Designing a nanobody against a RelE/ParE family toxin

The target is a type II toxin-antitoxin system RelE/ParE family toxin from Pseudonocardiaceae.

Target sequence: MRQPIWRYYEAPGGGQTAAREIAKELGGDVRLVAKLAGLQDRITSGETLPRDCTPLGDGLVEARLSVQRNEWRLFYAVREDGLVLLALCFAAKKSQTIPRMIKQARKRLAEWDRRV

Starting nanobody, numbered sequentially rather than by an antibody scheme: EVQLQASGGGFVQPGGSLRLSCAASGAISNLVVAGWFRQAPGKEREFVSAISLLDDDIHYYADSVKGRFTISRDNSKNTVYLQMNSLRAEDTATYYCAWTDDILPLGRMRYWGQGTQVTVSS

Predicted complex (target, then binder):
């Protein structure tokens, strides 16, 4: 069975890109990079830990990671029959509320799903 | 495909400086991170530094080099540099540049240069 690949949301016209937003949130923090890479690898391989992910319905998933005492959330969706893991937003919990992040992720996922 | 040419290694006394360069050519338009790794004999390859090539110039440094090494890139964005100051014997290694189309550096680098030797000794 083929393993899924990570893709990063990009709005039509390129104005809102999850890749650029995530790079900015990582901010040169090597430890945070390592943690996010590990989380993505576990999701890709289907070897998630009990606290890694919470499904939110309609294929949307909340993934969690922490570095020391700081927490981040990655919101992603499973698409193309399980072949794509679409990263929708990533932020420190202290810098954005969870409901706001979910709202943004759902908006981006709805836009993605309208594409033919 | 992608070709990477690393240069600038050499022999230097402790406390000295060297500047490494990594020129990239080929199908590089989709590459978004460039960086440097090093490997001393008998040791595993380790991360040194990386730079995001997206619109923000985000820089990454291993703790062991932070404050002494500076990563940068030229205006064309085809070449990245590693300025190595206050060099120590433990910096002795073969240095490899690497580029990738993944936004996460470290273990996800796709293209690798041949390496350039840096030797720090009295």
């Amino acid at each position: 069975m083929r393993q899924p690949i990570w893709r990063y949301y990009e709005a039509p016209g390129g104005g809102q890109t999850a890749a650029r937003e995530i790079a900015k949130e990582l901010g040169g923090d090597v430890r945070l990079v390592a943690k996010l890479a590990g989380l993505q690898d576990r999701i890709t391989s289907g070897e998630t830990l009990p606290r890694d992910c919470t499904p939110l319905g309609d294929g949307l998933v909340e993934a969690r990671l922490s570095v020391q005492r700081n927490e981040w959330r990655l919101f992603y969706a499973v698409r193309e029959d399980g072949l794509v893991l679409l990263a929708l937003c990533f932020a420190a919990k202290k810098s954005q509320t969870i409901p706001r992040m979910i709202k943004q992720a759902r908006k981006r996922l709805a836009e993605w799903d309208r594409r033919v | 495909e992608v070709q990477l040419q690393a240069s600038g290694g050499g022999f230097v006394q402790p406390g000295g400086s060297l500047r490494l360069s990594c020129a990239a050519s080929g199908a590089i338009s989709n590459l978004v991170v460039a960086g440097w790794f090093r490997q001393a004999p008998g040791k595993e390859r380790e991360f040194v530094s990386a730079i995001s090539l997206l619109d923000d110039d985000i820089h990454y440094y291993a703790d062991s080099v932070k404050g002494r090494f500076t990563i940068s890139r030229d205006n064309s964005k085809n070449t990245v540099y590693l300025q190595m100051n206050s060099l120590r014997a433990e910096d002795t290694a073969t240095y490899y540049c690497a580029w990738t189309d993944d936004i996460l550096p470290l273990g996800r680098m796709r293209y690798w240069g041949q390496g350039t030797q840096v030797t720090v000794s009295s």

Every structure and binding outcome here is computed, and none comes from an experiment.

Q: Trial 1 makes D56S and I103D in the binder. Asp56 in CDR2 has no steady target contact, while Ile103 in CDR3 packs against target Tyr8, Ala19 and Ile22. What happens?

A: The pair is strongly disfavored by the calculation, so the starting design remains the incumbent, the best so far. No reliable complex emerges. A charge in a nonpolar patch is the likely problem, though neither replacement is tested alone.

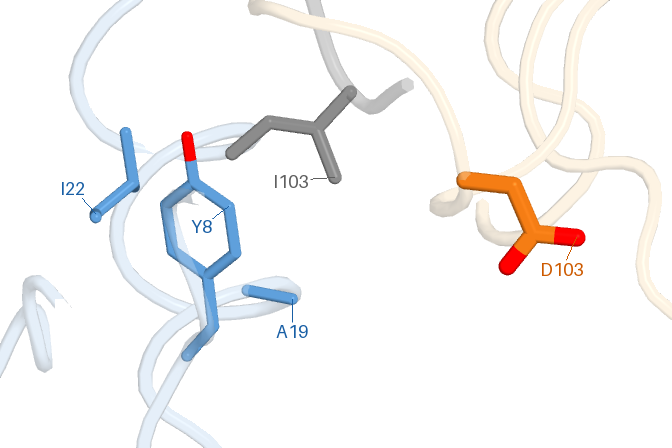
I103D is overlaid on the earlier pose, with the old side chain gray, the new one orange, and target Tyr8, Ala19 and Ile22 blue. Each close-up shows one of several predicted models, with close polar atoms joined by dashes; the text goes by what most predictions agree on, which may be fewer bonds.

Q: Trial 2 makes S52K and D55Y in CDR2. Ser52 grazes target Ala23, and Asp55 has no lasting contact. How do larger residues fare?

A: They are predicted to weaken binding greatly and are dropped. The binder finds no convincing placement. Lysine may bring too much bulk or charge near Ala23, but the tyrosine could also contribute.

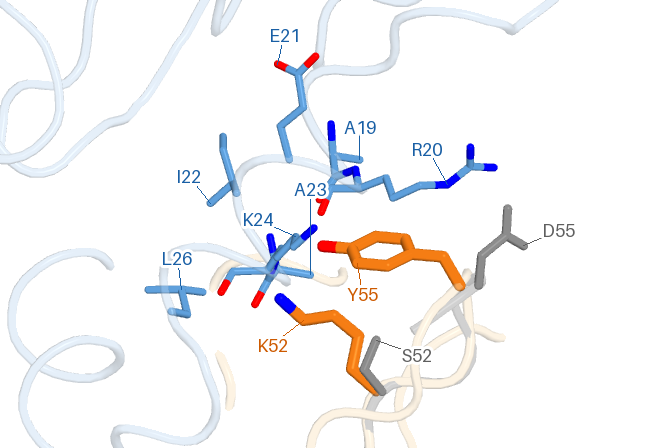
S52K and D55Y are overlaid on the earlier pose near target residues including Arg20, Ala23 and Lys24.

Q: Trial 3 pairs D102A with I103V in CDR3. Asp102 brushes target Tyr8, and Ile103 rests on Tyr8, Ala19 and Ile22. What does shortening both do?

A: The variant is far less likely to bind, by the model, and the incumbent stays. Its binding geometry is uncertain. Valine may underfill the patch, or Asp102 may matter more than its light contact suggests.

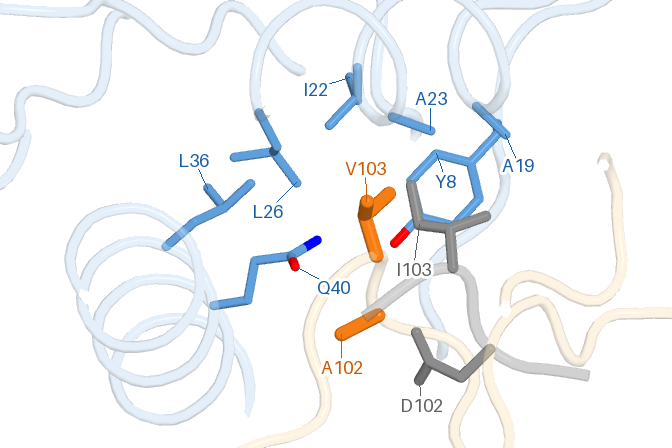
D102A and I103V are shown with target residues including Tyr8, Ala19 and Ile22.

Q: Trial 4 makes P105Y in CDR3, where proline lies against target Val33. What follows?

A: This replacement is expected to enhance affinity and enters the incumbent. Tyrosine keeps the Val33 contact, and binder Leu104 now reaches target Gln40. The aromatic ring may cover valine better, and removing proline may let the loop settle differently.

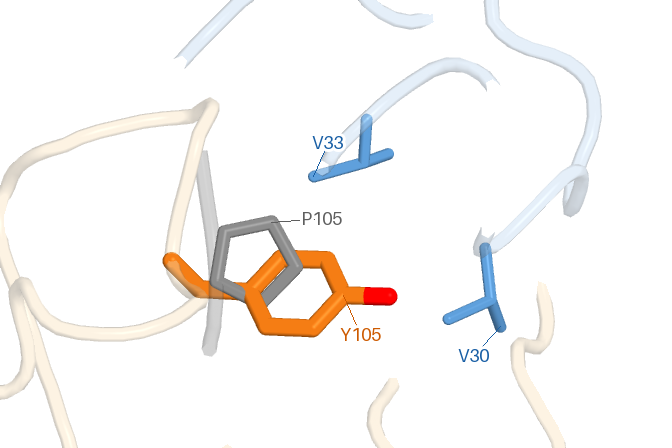
P105Y is shown with target Val30 and Val33.

Q: Trial 5 combines S29F with S52D. Ser29 in CDR1 makes no steady contact, and Ser52 just reaches target Ala23. How does the pair compare?

A: It is computed to be highly unfavorable and is discarded. With no dependable complex to inspect, suspicion falls on position 52, which lies nearer the target.

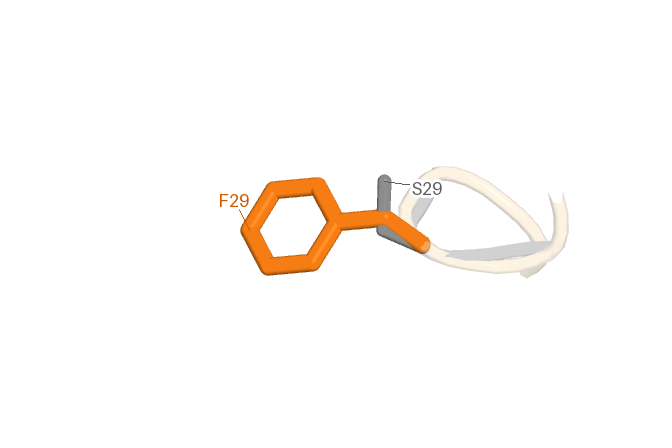
S29F is overlaid on the earlier pose, with no target residue close enough to draw.

Q: Trial 6 makes S52D alone, at the same light contact with target Ala23. What is the result?

A: It is predicted to weaken binding sharply, leaving the incumbent in place. Again no reliable pose emerges, so this replacement suffices to explain the previous loss. A carboxylate beside alanine probably gives up water without gaining a partner.

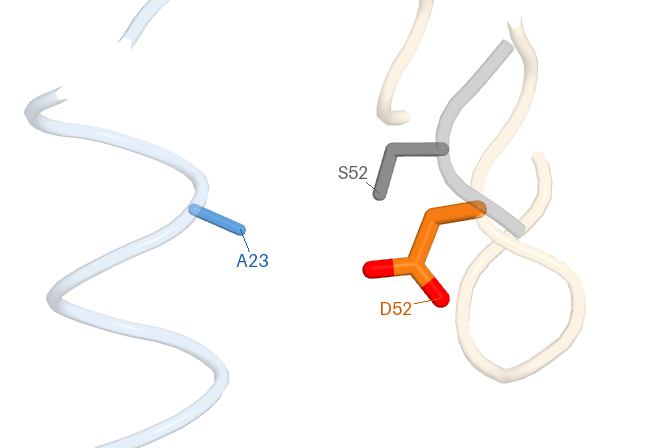
S52D is shown with target Ala23.

Q: Trial 7 makes I58L and Y105N. Ile58 in CDR2 packs against target Ala23 and Gly27, and Tyr105 against Val33. What do these changes bring?

A: The calculation heavily disfavors them, and neither is kept. The binder cannot be placed with confidence. Small, polar asparagine probably covers Val33 poorly, although leucine's different branching could also disturb the fit.

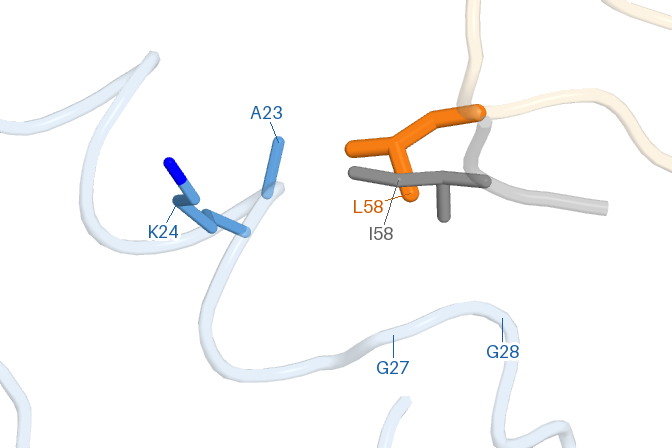
I58L is shown with target Ala23, Lys24, Gly27 and Gly28.

Q: Trial 8 makes D57N and Y105F. Asp57 in CDR2 has no stable contact, and Tyr105 sits on target Val33. How does this variant fare?

A: It is predicted to strengthen binding and becomes the incumbent. Phe105 still meets Val33, and Asn57 gains no steady partner, so these contacts do not explain the gain. A more hydrophobic ring, the removal of a negative charge, or both may help.

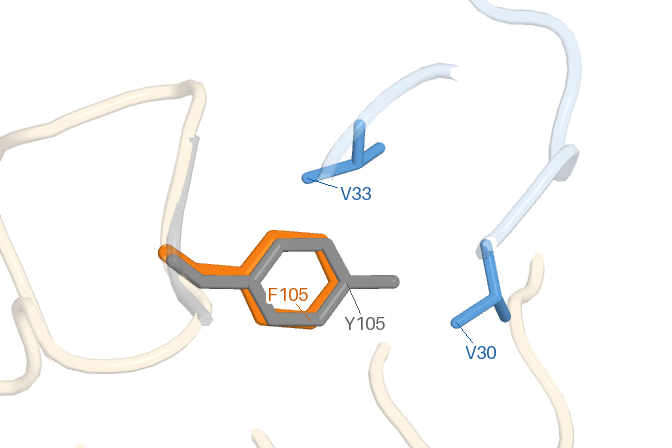
Y105F is shown with target Val30 and Val33.

Q: Trial 9 joins D55N to L106P. Asp55 now skims target Lys24, while Leu106 in CDR3 lies on Val33 and Ala34. What is the effect?

A: The pair is expected to reduce affinity and is set aside. Asn55 has no steady contact, Pro106 keeps only Val33, and binder Leu104 loses target Leu26. Proline's shorter reach and constrained backbone plausibly unsettle the loop.

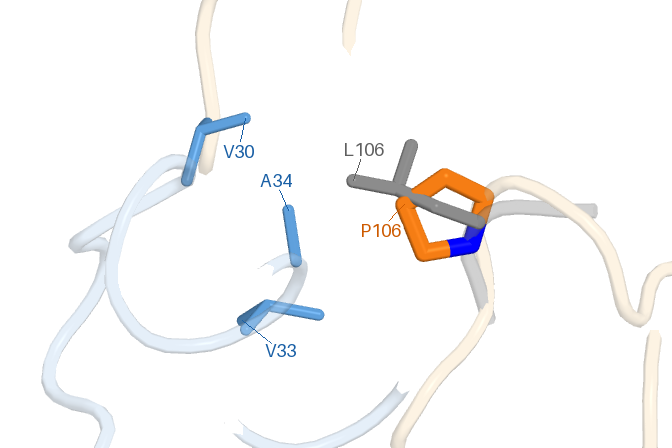
L106P is shown with target Val30, Val33 and Ala34.

Q: Trial 10 tests D55N by itself, removing the charge beside target Lys24. Does it matter?

A: Predicted binding is about the same, and the incumbent stays. Asn55 brushes target Arg20, Ala23 and Lys24, while binder Leu54 loses its packing with Arg20 and Ile58 with Ala23. This points to L106P as the likelier cause of the previous loss.

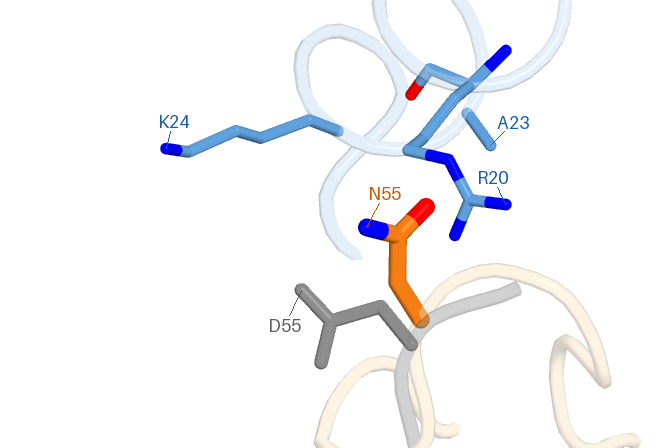
D55N is shown with target Arg20, Ala23 and Lys24.

Q: Trial 11 makes V32Y and F105M. Val32 in CDR1 lightly touches target Gln16, and Phe105 covers Val33. How does this pair do?

A: It is computed to be unfavorable and is not adopted. Tyr32 packs against target Ala19, Met105 keeps Val33, and binder Asp102 gains a hydrogen bond to target Tyr8. However, binder Leu104 loses target Leu26 and Gln40, which may outweigh those additions.

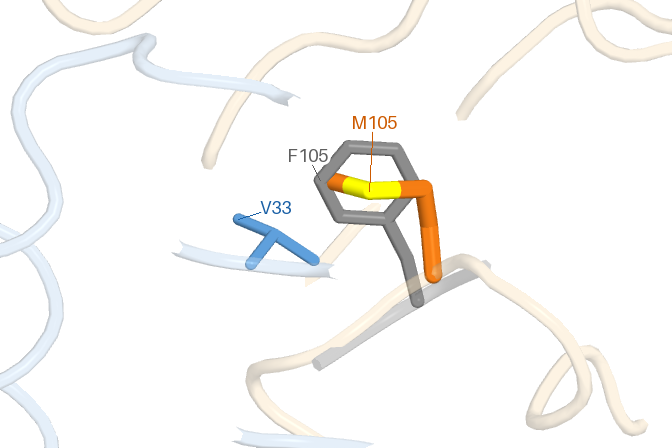
F105M, from the paired variant, is shown with target Val33.

Q: Trial 12 isolates F105M, exchanging the ring on target Val33 for a flexible chain. What happens?

A: This variant is less likely to bind, by the model, so Phe105 stays. Methionine still touches Val33, but binder Leu104 again loses target Leu26. Since tyrosine also does better than proline here, an aromatic ring seems to support the surrounding loop.

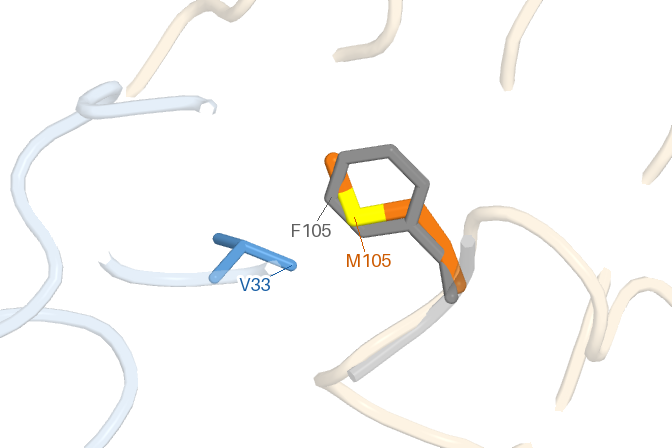
F105M alone is shown with target Val33.

Q: Trial 13 makes S52Y and L104Q. Ser52 grazes target Ala23, while Leu104 in CDR3 nestles among Leu26, Val33, Leu36, Ala37 and Gln40. What is the outcome?

A: The pair is expected to reduce affinity greatly and is dropped. Gln104 hydrogen bonds to Gln40 and the Val33 backbone and keeps Leu36 and Ala37, but loses Leu26. Tyr52 meets target Arg20 and Ala23, while binder Leu54 loses Ala19 and Arg20, and Ile58 loses Gly27. An amide probably suits the nonpolar pocket poorly, and tyrosine may displace its neighbors, but their shares cannot be separated.

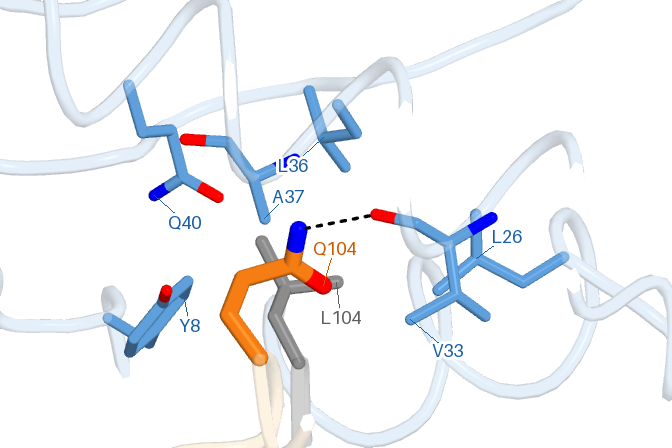
L104Q is shown with target Tyr8, Leu26, Val33, Leu36, Ala37 and Gln40.

Q: Trial 14 makes H59M and I103Y. His59 in CDR2 just reaches target Gly28, and Ile103 contacts Tyr8, Ala19 and Ile22. How do they compare with the incumbent?

A: They are disfavored by the calculation and left behind. Met59 remains marginal at Gly28, and Tyr103 retains only Ala19. Binder Leu54 loses target Ala19, and Ile58 loses Ala23 and Lys24. The ring may be too bulky for isoleucine's place, though it is not tested alone.

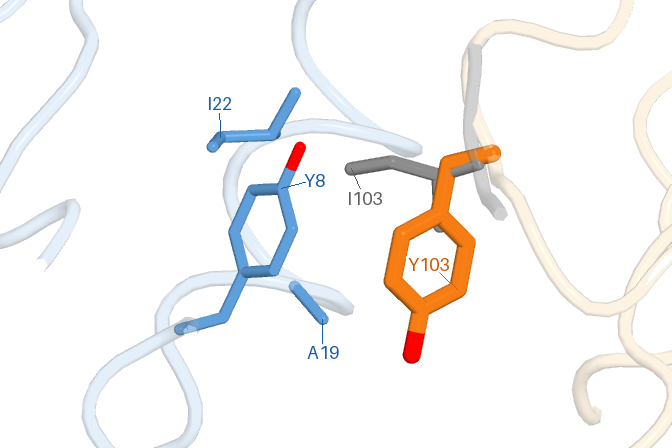
I103Y is shown with target Tyr8, Ala19 and Ile22.

Q: Trial 15 makes S52N, where serine brushes target Ala23. What does an amide do here?

A: The calculation finds little difference, and Ser52 is retained. Asparagine makes the same faint contact. Because it resembles aspartate in size, the penalty for S52D probably comes from charge.

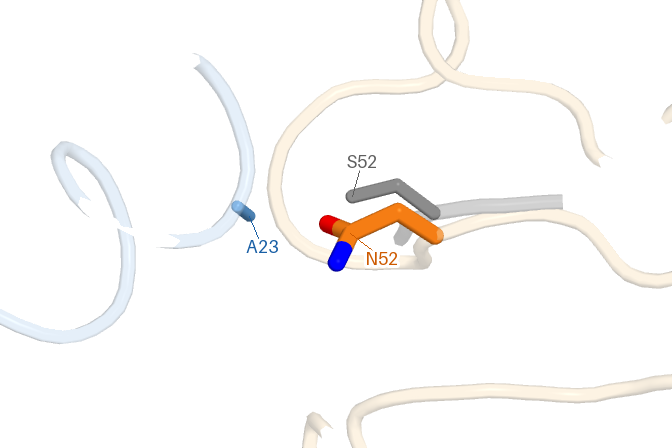
S52N is shown with target Ala23.

Q: Trial 16 makes V32N, changing the valine that skims target Gln16. What follows?

A: Expected affinity is essentially unchanged, and the incumbent stands. Asn32 has no steady contact, while binder Asp102 gains a hydrogen bond to target Tyr8. Position 32 appears peripheral, and the added bond brings no evident net benefit.

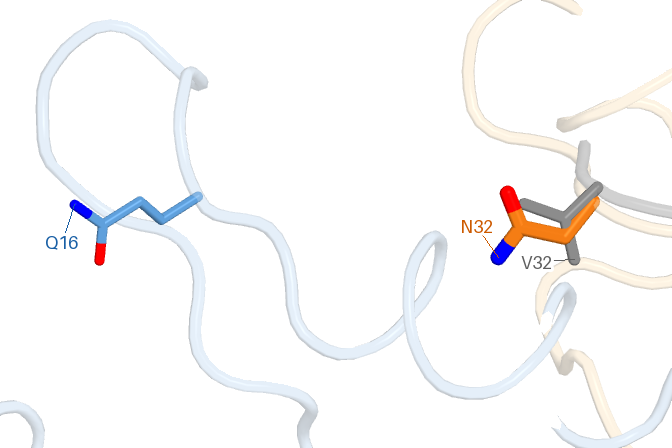
V32N is shown with target Gln16.

Q: Trial 17 makes S52A, removing the hydroxyl from the serine beside target Ala23. What is the effect?

A: It is computed to be roughly neutral and is not carried forward. Ala52 makes no lasting contact, and binder Ile58 loses target Lys24. The hydroxyl therefore seems dispensable.

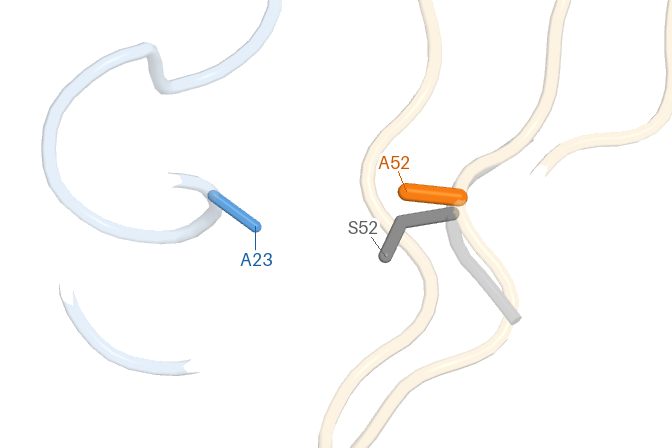
S52A is shown with target Ala23.

Q: Trial 18 makes L104F, where leucine meets target Leu26, Val33, Leu36, Ala37 and Gln40. How does a ring fare in this pocket?

A: It is predicted to weaken binding, so leucine stays. Phe104 adds target Tyr8 and Ile22 but loses Val33, and binder Ile103 shifts from target Ala19 to Ala23. The ring probably intrudes on its neighbor's space, so wider contact need not mean a better fit.

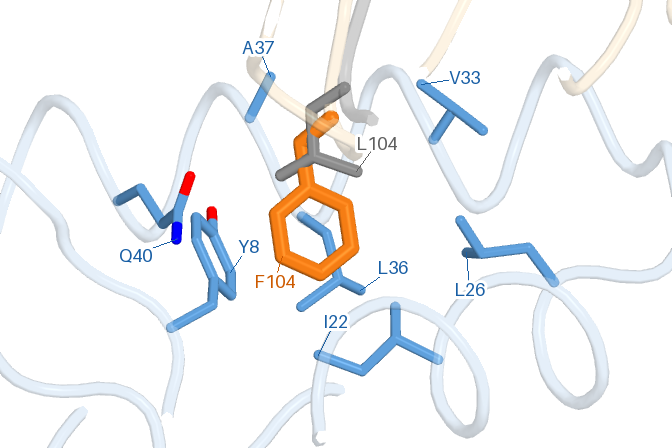
L104F is shown with target Tyr8, Ile22, Leu26, Val33, Leu36, Ala37 and Gln40.

The best design overall comes from trial 8 and differs from the start by D57N and P105F. It is strongly favored over the start by the calculation, and its interface is predicted with confidence.

Final sequence: EVQLQASGGGFVQPGGSLRLSCAASGAISNLVVAGWFRQAPGKEREFVSAISLLDDNIHYYADSVKGRFTISRDNSKNTVYLQMNSLRAEDTATYYCAWTDDILFLGRMRYWGQGTQVTVSS

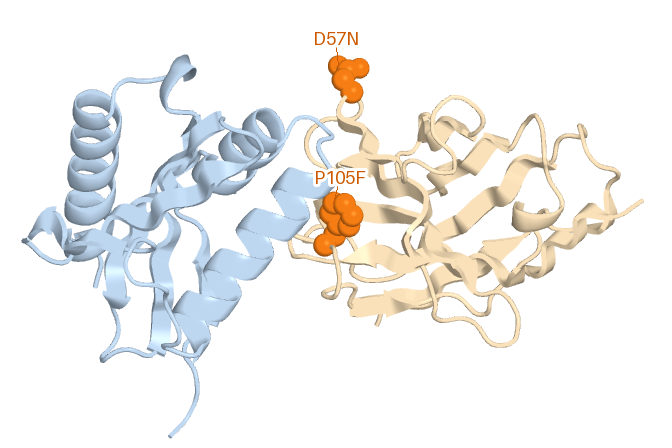
The final complex is shown with the target pale blue, the binder pale orange, and the side chains that differ from the start as orange spheres.

Against this target, the predictions favor a closely fitted hydrophobic stretch in CDR3. Binder Ile103 covers target Tyr8, Ala19 and Ile22, and Leu104 fills the pocket around Leu26, Leu36 and Ala37. Both seem to need aliphatic side chains of their present size. Position 105 does best with an aromatic ring on target Val33, with Leu106 alongside on Val33 and Ala34.

Binder Leu54 and Ile58 add nonpolar packing along the target from Ala19 to Gly27, and framework Phe47 and Tyr60 gather around target Val30. Binder Arg108 forms a salt bridge with target Asp41 and hydrogen bonds to Gln40 and the Ala37 backbone. Of these supporting residues only Ile58 is varied, so the case for the others rests on modelled contacts.

The predictions favor a small, uncharged residue at binder position 52, and argue against aspartate there, phenylalanine at 104 and methionine at 105. Paired replacements suggest, less firmly, avoiding charge or a change of size at 103, polar amides at 104 and 105, and proline at 106.